# A minibinder on the acidic face of an acyl carrier protein

The surface this binder covers, on an acyl carrier protein from Gemmiger, is mostly helical, with exposed leucine and tryptophan side chains among many acidic ones. The binder has 94 residues and meets it with its second and third helices.

Target sequence: MQYNDLLEILAEQFDCEPDDLTEDTDLTEDLGADELDATELAWNVGEGIGREVPQEDMAACRTVGDVWRYICENTWHTAQGSF

Starting binder: SEAIRRIFEAVRREARREEGRIIRAIERAQRGNPEEARRRIARARELVPIVIARAEKRVRRDMARGRFTPEETLRKALELVRFMASWIPRRYAQ

Computed backbone of the complex, before any changes:
């Protein structure tokens, strides 16, 4: 999953343009995200990285950059989670 | 179309099913505190139409793009409803 893929996810969810988003864009103050938005974002990111993302992990992200760092940290840990 | 209409009906049915589960979870967590239970149930009920609207927005997008069959679109939409609804009792049934 690439950074531009995240920008497209956010643009679709929040009805904005990818070009309007930066790493410092605040999900709540700039995009109006609520707790259900954190849930929907967790679903969309989870589809992108191929594993379930808890709502609480997205709710802990303040900015677009925070979400991207989460994705990076959880993408390189994509060894099979089932045993 | 008729396929989209049937998917929307299934989404709404699943959301009502989830609403029932949420209400029962709140009642269990607030046993002995019926005023708090009623207040939390009211808040949880306000969220259910929003879950439906987001699932339906996803269905419209997926059908318009044609990347999934109607059956796959339905399955994904029901999974989204269940996923989004699952956090509500974690928020309100504590």
């Amino acid at each position: 999953m690439q950074y531009n893929d995240l920008l497209e996810i956010l643009a679709e969810q929040f009805d904005c343009e990818p070009d309007d988003l930066t790493e410092d864009t605040d999900l709540t103050e700039d995009l109006g995200a609520d707790e259900l938005d954190a849930t929907e974002l967790a679903w969309n990111v989870g589809e992108g990285i191929g594993r379930e993302v808890p709502q609480e992990d997205m709710a802990a992200c303040r900015t677009v950059g925070d979400v991207w760092r989460y994705i990076c940290e959880n993408t390189w840990h994509t060894a099979q989670g089932s045993f | 179309s008729e396929a989209i209409r049937r998917i929307f009906e299934a989404v709404r049915r699943e959301a009502r099913r989830e609403e029932g589960r949420i209400i029962r979870a709140i009642e269990r967590a607030q046993r002995g505190n019926p005023e708090e239970a009623r207040r939390r149930i009211a808040r949880a009920r306000e969220l259910v139409p929003i879950v439906i609207a987001r699932a339906e927005k996803r269905v419209r997008r997926d059908m318009a793009r044609g990347r999934f069959t109607p059956e796959e679109t339905l399955r994904k939409a029901l999974e989204l409803v269940r996923f989004m609804a699952s956090w509500i009792p974690r928020r309100y049934a504590q």

Every structure and binding effect here is computed, so however plausible, none is a measurement. At each step a script mutates the incumbent, the best binder so far, and the variant is compared with it.

## Helix 2 and the acidic side chains

Q: Binder Ile23 has no steady target contact, while Arg54 forms salt bridges with target Asp34, Asp37 and Glu40 and leans on Leu36. What do I23V and R54I do?

A: The ranking is essentially unchanged, and the incumbent stays. The binder takes a different pose, with Ile54 against target Leu36, Thr39 and Glu40 and Val23 still clear of the interface. Nonpolar packing may offset the lost salt bridges.

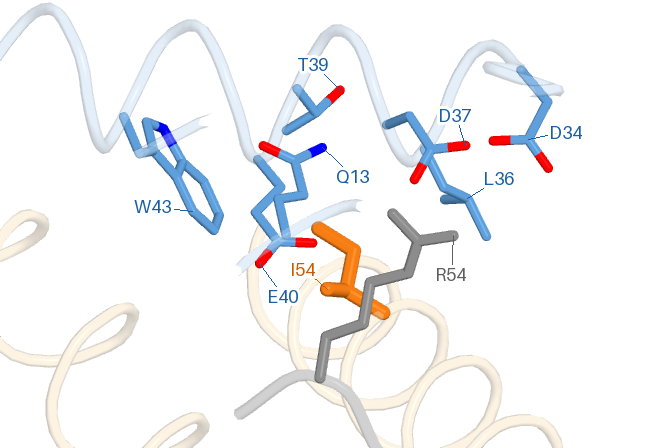
R54I near target Asp34, Leu36, Asp37 and Glu40, with the old side chain gray, the new one orange and target residues blue. Here and below, any dashes link polar atoms that lie close in one sampled model; the text goes by what most predictions agree on, which may be fewer bonds.

Q: What about R61N with Y92L? Binder Arg61 pairs with target Glu12, and Tyr92 grazes Glu35.

A: The variant ranks lower. Asn61 hydrogen-bonds to Glu12, Leu92 has no steady partner, and binder Val51 and Met84 lose target Leu36. A neutral amide may be a poor substitute for the charge.

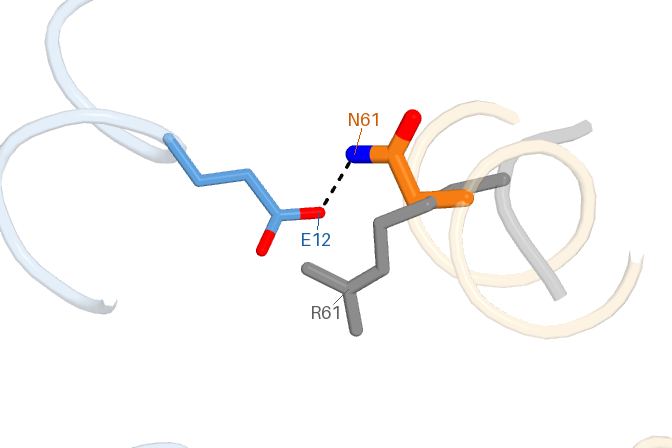
R61N beside target Glu12.

Q: Binder Arg58 hydrogen-bonds to target Asn44 and pairs with Glu47; Arg90 pairs with Glu56. How do R58N and R90Y fare?

A: By the model, this variant is far less likely to bind, and no reliable pose emerges. Removing two positive charges from beside an acidic surface could explain it, though their shares are unknown.

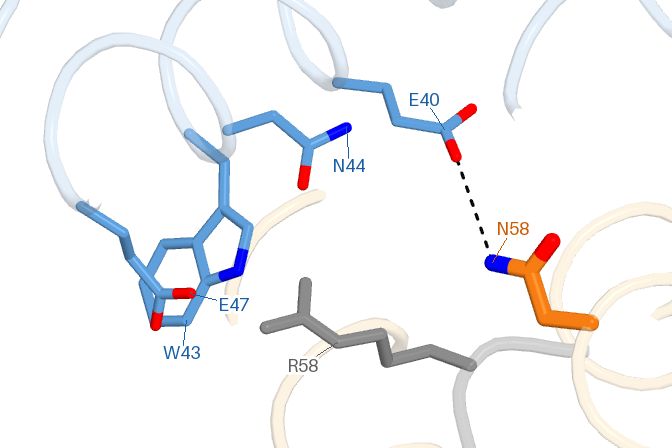
R58N with target Glu40, Trp43, Asn44 and Glu47.

## The Trp43 and Leu36 patches

Q: Binder Phe83 lies against target Thr39, Ala42, Trp43 and Glu52, while Tyr92 only brushes Glu35. What follows from F83L and Y92Q?

A: The design ranks much lower and cannot be placed with confidence. Phe83 has far more contact to lose, making F83L the likelier cause.

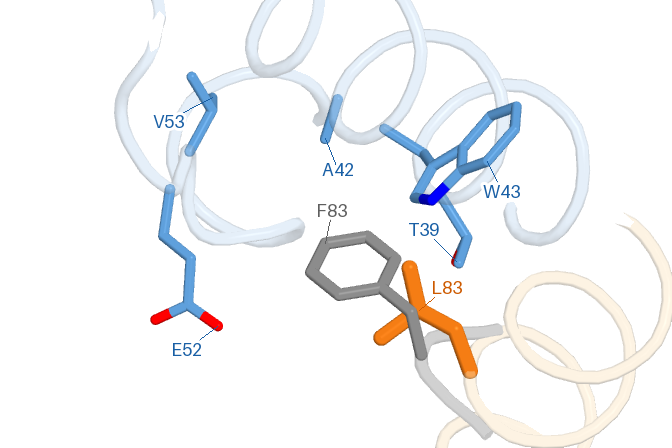
F83L among target Thr39, Ala42, Trp43 and Glu52.

Q: What if R54I comes with E79G? Binder Arg54 pairs with three target carboxylates, and Glu79 rests on target Trp43.

A: The pair is expected to hurt. The pose changes, Ile54 again meets Leu36, Thr39 and Glu40, and Gly79 has no steady contact. Since R54I was tolerated alongside I23V, suspicion falls on stripping the side chain from position 79.

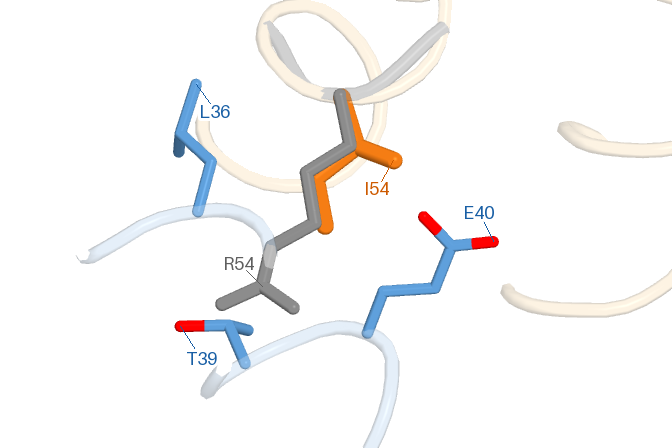
R54I near target Leu36, Thr39 and Glu40, with the old binder laid onto the new pose.

Q: Binder Leu47 touches target Leu36, and Arg90 forms a salt bridge with Glu56. What comes of L47I and R90I?

A: The modelled interaction gets weaker. Ile47 still reaches Leu36, but binder Val51 and Trp87 no longer do, and Ile90 loses Glu56. Both looser packing and the missing charge may contribute.

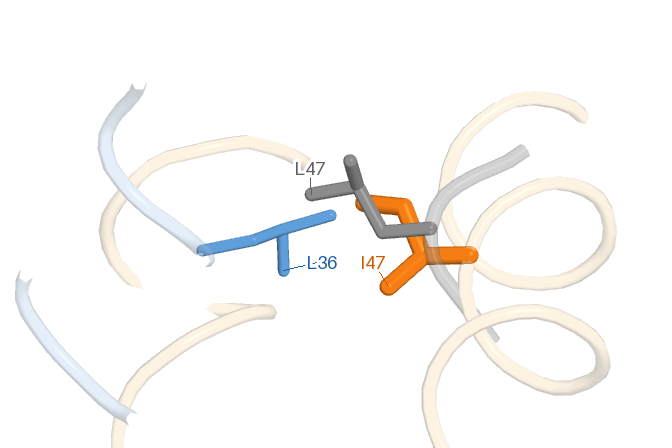
L47I next to target Leu36.

Q: R54H and E79Y replace the binder's arginine at target Asp34, Asp37 and Glu40 and its glutamate on Trp43. How do the two rings do?

A: They are computed to be strongly unfavorable, leaving the pose uncertain. Histidine is shorter than arginine and mostly neutral, and tyrosine might crowd Trp43, but neither explanation is isolated.

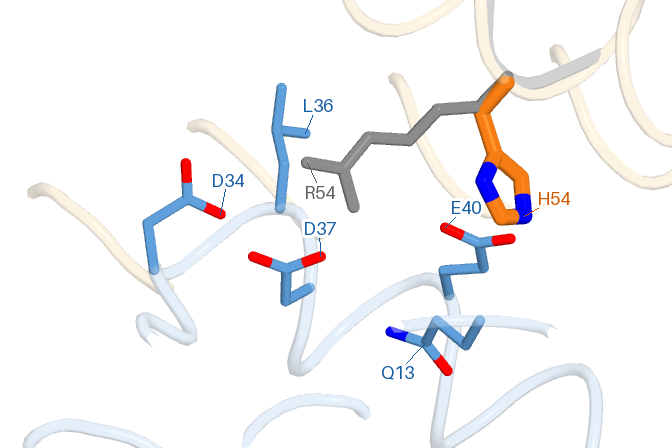
R54H near target Asp34, Asp37 and Glu40, with the variant laid onto the earlier design's pose.

## The C-terminal stretch of helix 3

Q: Binder Ser86, in helix 3, makes no steady contact with the target. What does S86G do alone?

A: It ranks far higher and becomes the incumbent. Gly86 has no steady contact either, so contacts do not explain the gain. Glycine usually destabilizes helices, but here it might let neighboring side chains settle better.

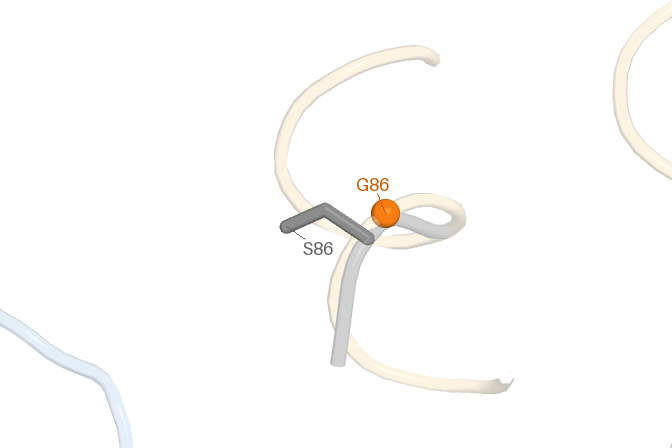
S86G, with no target residue close enough to be drawn.

Q: Binder Arg61 pairs with target Glu12. Trp87 covers Glu35, Leu36 and Gln55, hydrogen-bonding to the last. What happens with R61H and W87R?

A: Predicted binding falls sharply, with no trustworthy pose. Arginine suits an acidic target in general, but probably cannot replace a broad indole ring over Leu36. The Glu12 salt bridge is likely lost too.

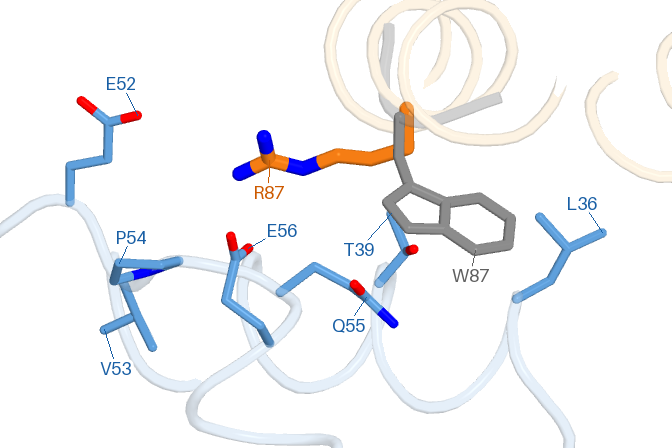
W87R near target Leu36, Thr39, Gln55 and Glu56.

Q: And F83L by itself, where the binder's ring meets target Thr39, Ala42, Trp43 and Glu52?

A: This one mutation ranks far lower. Leu83 keeps only Thr39 and Trp43, while binder Met84 loses target Glu40 and Trp87 loses Leu36. Leucine is hydrophobic too, but seems too small to span the patch.

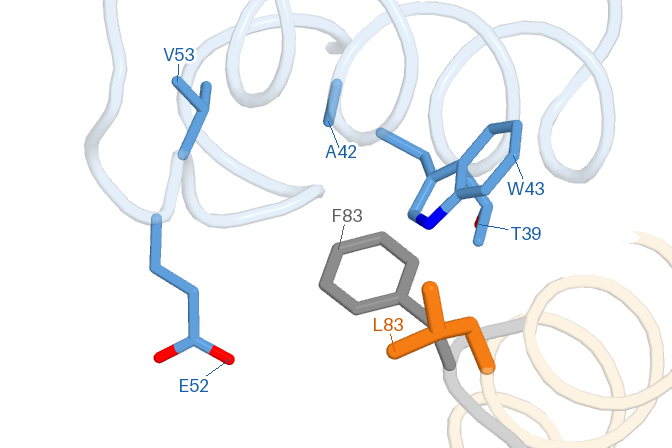
F83L facing target Thr39, Ala42, Trp43 and Glu52.

## Helix 2 from Glu12 to Leu36

Q: Binder Ile52 has no steady target partner, while Arg58 engages target Asn44 and Glu47. What is the effect of I52V and R58Y?

A: The pair is expected to help, and both enter the incumbent. Tyr58 lies against target Glu12 and Glu40 and hydrogen-bonds to Glu40 and Asn44; binder Lys57 also gains packing on Glu12. A ring with a hydroxyl plausibly repays the lost salt bridge, though Val52, still without target contact, may contribute.

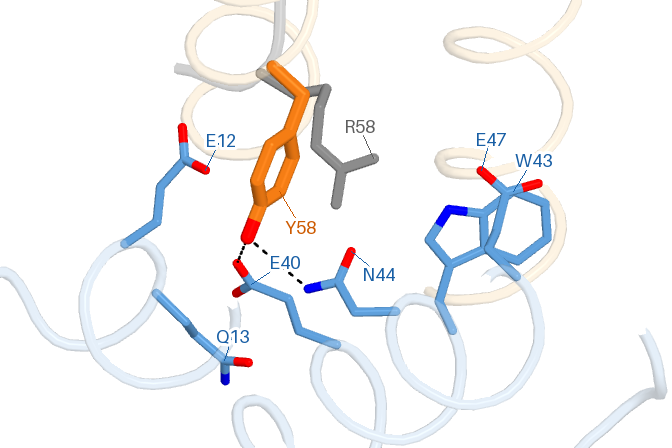
R58Y among target Glu12, Glu40, Asn44 and Glu47.

Q: Binder Tyr58 now touches target Glu12, Glu40 and Asn44, and Arg91 pairs with Glu35. How do Y58K and R91K compare?

A: The design drops in the ranking. Lys91 keeps its salt bridge, but Lys58 only skims Glu47, and binder Lys57 loses its packing on Glu12. That suggests tyrosine's fit matters more here than positive charge.

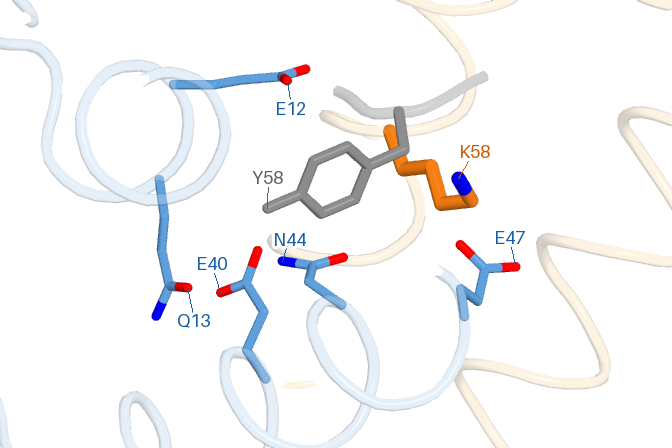
Y58K with target Glu12, Glu40, Asn44 and Glu47.

Q: Binder Leu47 and Ile50 both rest on target Leu36. Where do L47F and I50L lead?

A: The modelled interaction gets much weaker. Leu50 keeps Leu36, but Phe47 hardly reaches it and binder Val51 loses it. Binder Lys57 trades its salt bridge with target Asp15 for one with Glu40. This cluster appears sensitive to shape as well as hydrophobicity.

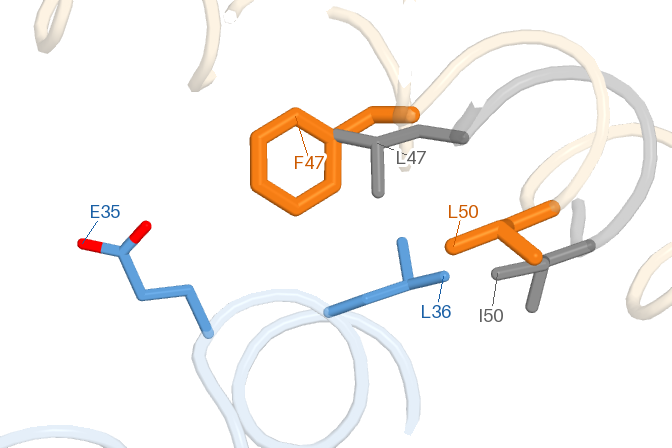
L47F and I50L beside target Glu35 and Leu36.

## Both helices around Glu40

Q: Binder Arg54 pairs with target Asp37 and Glu40, and Met84 sits on Leu36, Thr39 and Glu40. What do R54K and M84S bring?

A: The model finds binding much less likely and settles on no dependable pose. Lysine preserves the charge, so a cavity left by the small, polar serine is a reasonable guess.

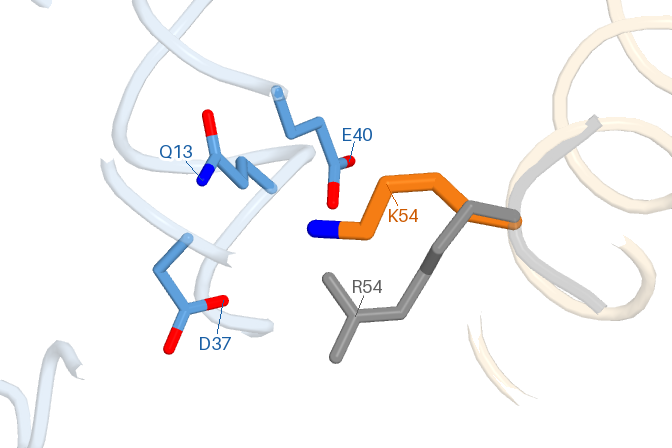
R54K near target Asp37 and Glu40, with the variant laid onto the earlier design's pose.

Q: Binder Lys76 and Arg91 form salt bridges with target Glu47 and Glu35, respectively. What about K76G and R91A?

A: The result ranks far below the incumbent. Both bridges vanish, as does the one from binder Arg61 to target Glu12. Binder Tyr92 gains a hydrogen bond to Glu35, apparently too little to compensate.

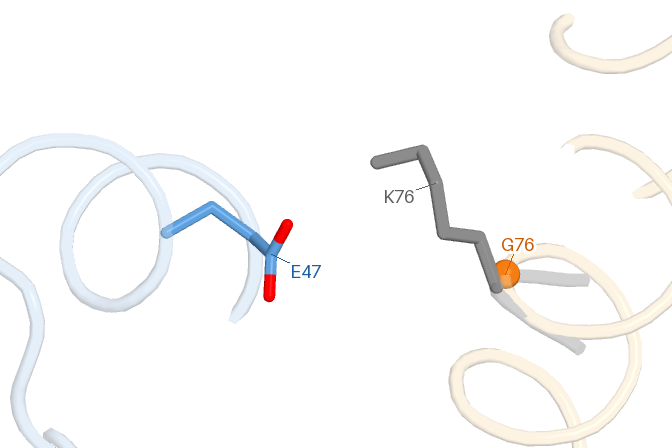
K76G near target Glu47.

Q: How does R54K fare with F83L? Binder Arg54 holds target Asp37 and Glu40, and Phe83 spans Thr39, Ala42, Trp43 and Glu52.

A: The combination is expected to hurt badly. Lys54 retains both salt bridges, but Leu83 touches only Trp43, and binder Tyr58 loses Glu40. F83L was already costly alone, so this says little against lysine.

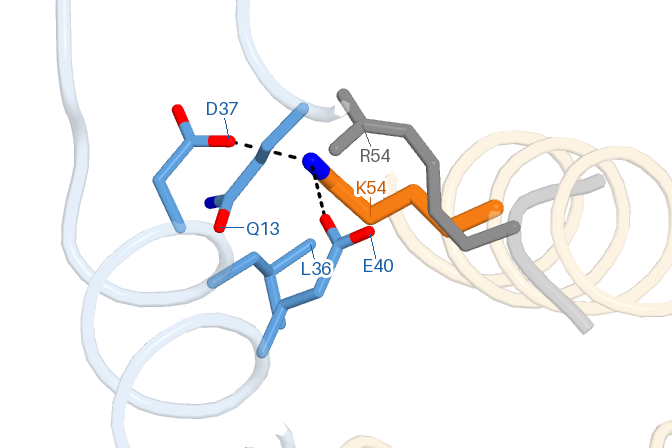
R54K with target Gln13, Leu36, Asp37 and Glu40.

Q: Binder Thr73 has no steady target contact, while Arg54 pairs with target Asp37 and Glu40. What do R54L and T73I change?

A: The ranking falls a long way. The pose shifts, Leu54 scarcely meets Glu40, and Ile73 finds no partner. Binder Leu47 loses target Leu36, and Lys57 loses Glu12. Unlike isoleucine earlier, leucine seems to gain no packing in exchange for the charge, though T73I could share the cost.

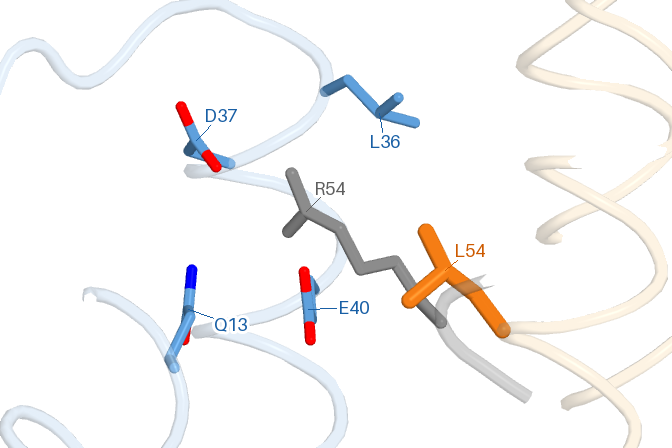
R54L near target Leu36, Asp37 and Glu40.

Q: Binder Lys57 pairs with target Asp15 and touches Glu12, hydrogen-bonding to its backbone; Leu80 rests on Trp43. What results from K57H and L80F?

A: The pair is computed to be favorable and becomes the incumbent. His57 hydrogen-bonds to Glu12, and Phe80 reaches both Trp43 and Glu40. Wider aromatic contact may outweigh the lost salt bridges to Asp15 and from binder Arg54 to Asp37, but neither mutation is tested alone.

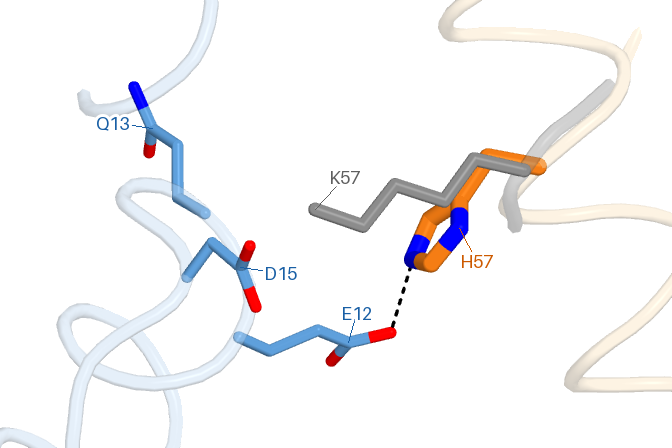
K57H with target Glu12, Gln13 and Asp15.

## The whole interface

The best design carries I52V, K57H, R58Y, L80F and S86G. It ranks far higher than the start, and its interface is predicted with confidence.

Final binder: SEAIRRIFEAVRREARREEGRIIRAIERAQRGNPEEARRRIARARELVPIVVARAEHYVRRDMARGRFTPEETLRKALEFVRFMAGWIPRRYAQ

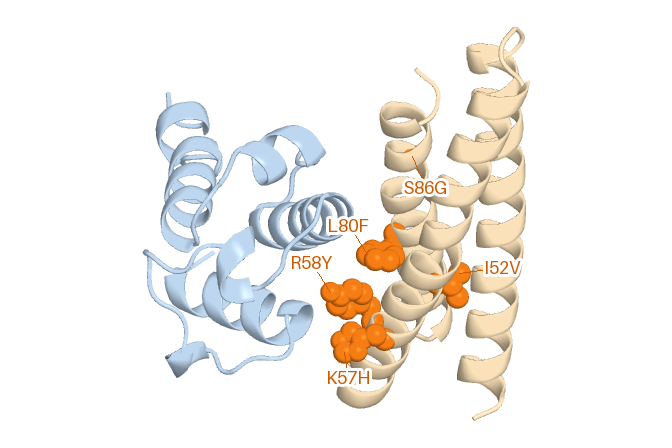
The final complex, with the target pale blue, the binder pale orange and side chains that differ from the start as orange spheres.

The predictions favor a nonpolar center with charged edges. Binder Phe83 is the clearest requirement, an aromatic ring spanning target Thr39, Ala42, Trp43 and Glu52. Phe80, Met84 and Trp87 continue that bulky surface toward target Leu36, which binder Leu47, Ile50 and Val51 also cover. Glycine is preferred to serine at binder position 86, for reasons the contacts leave open.

Around the edge, the favored design pairs binder Arg54, Arg61, Lys76, Arg90 and Arg91 with target Glu40, Glu12, Glu47, Glu56 and Glu35, respectively. Yet charge is not always preferred: binder Tyr58 and His57 offer rings that hydrogen-bond, the first to target Glu40 and Asn44, the second to Glu12.

The model argues most directly against shrinking binder Phe83 to leucine. On the evidence of paired mutations, it also discourages replacing Met84 or Trp87 with polar residues, reshaping the cluster on target Leu36, and removing salt bridges with no new contact in return.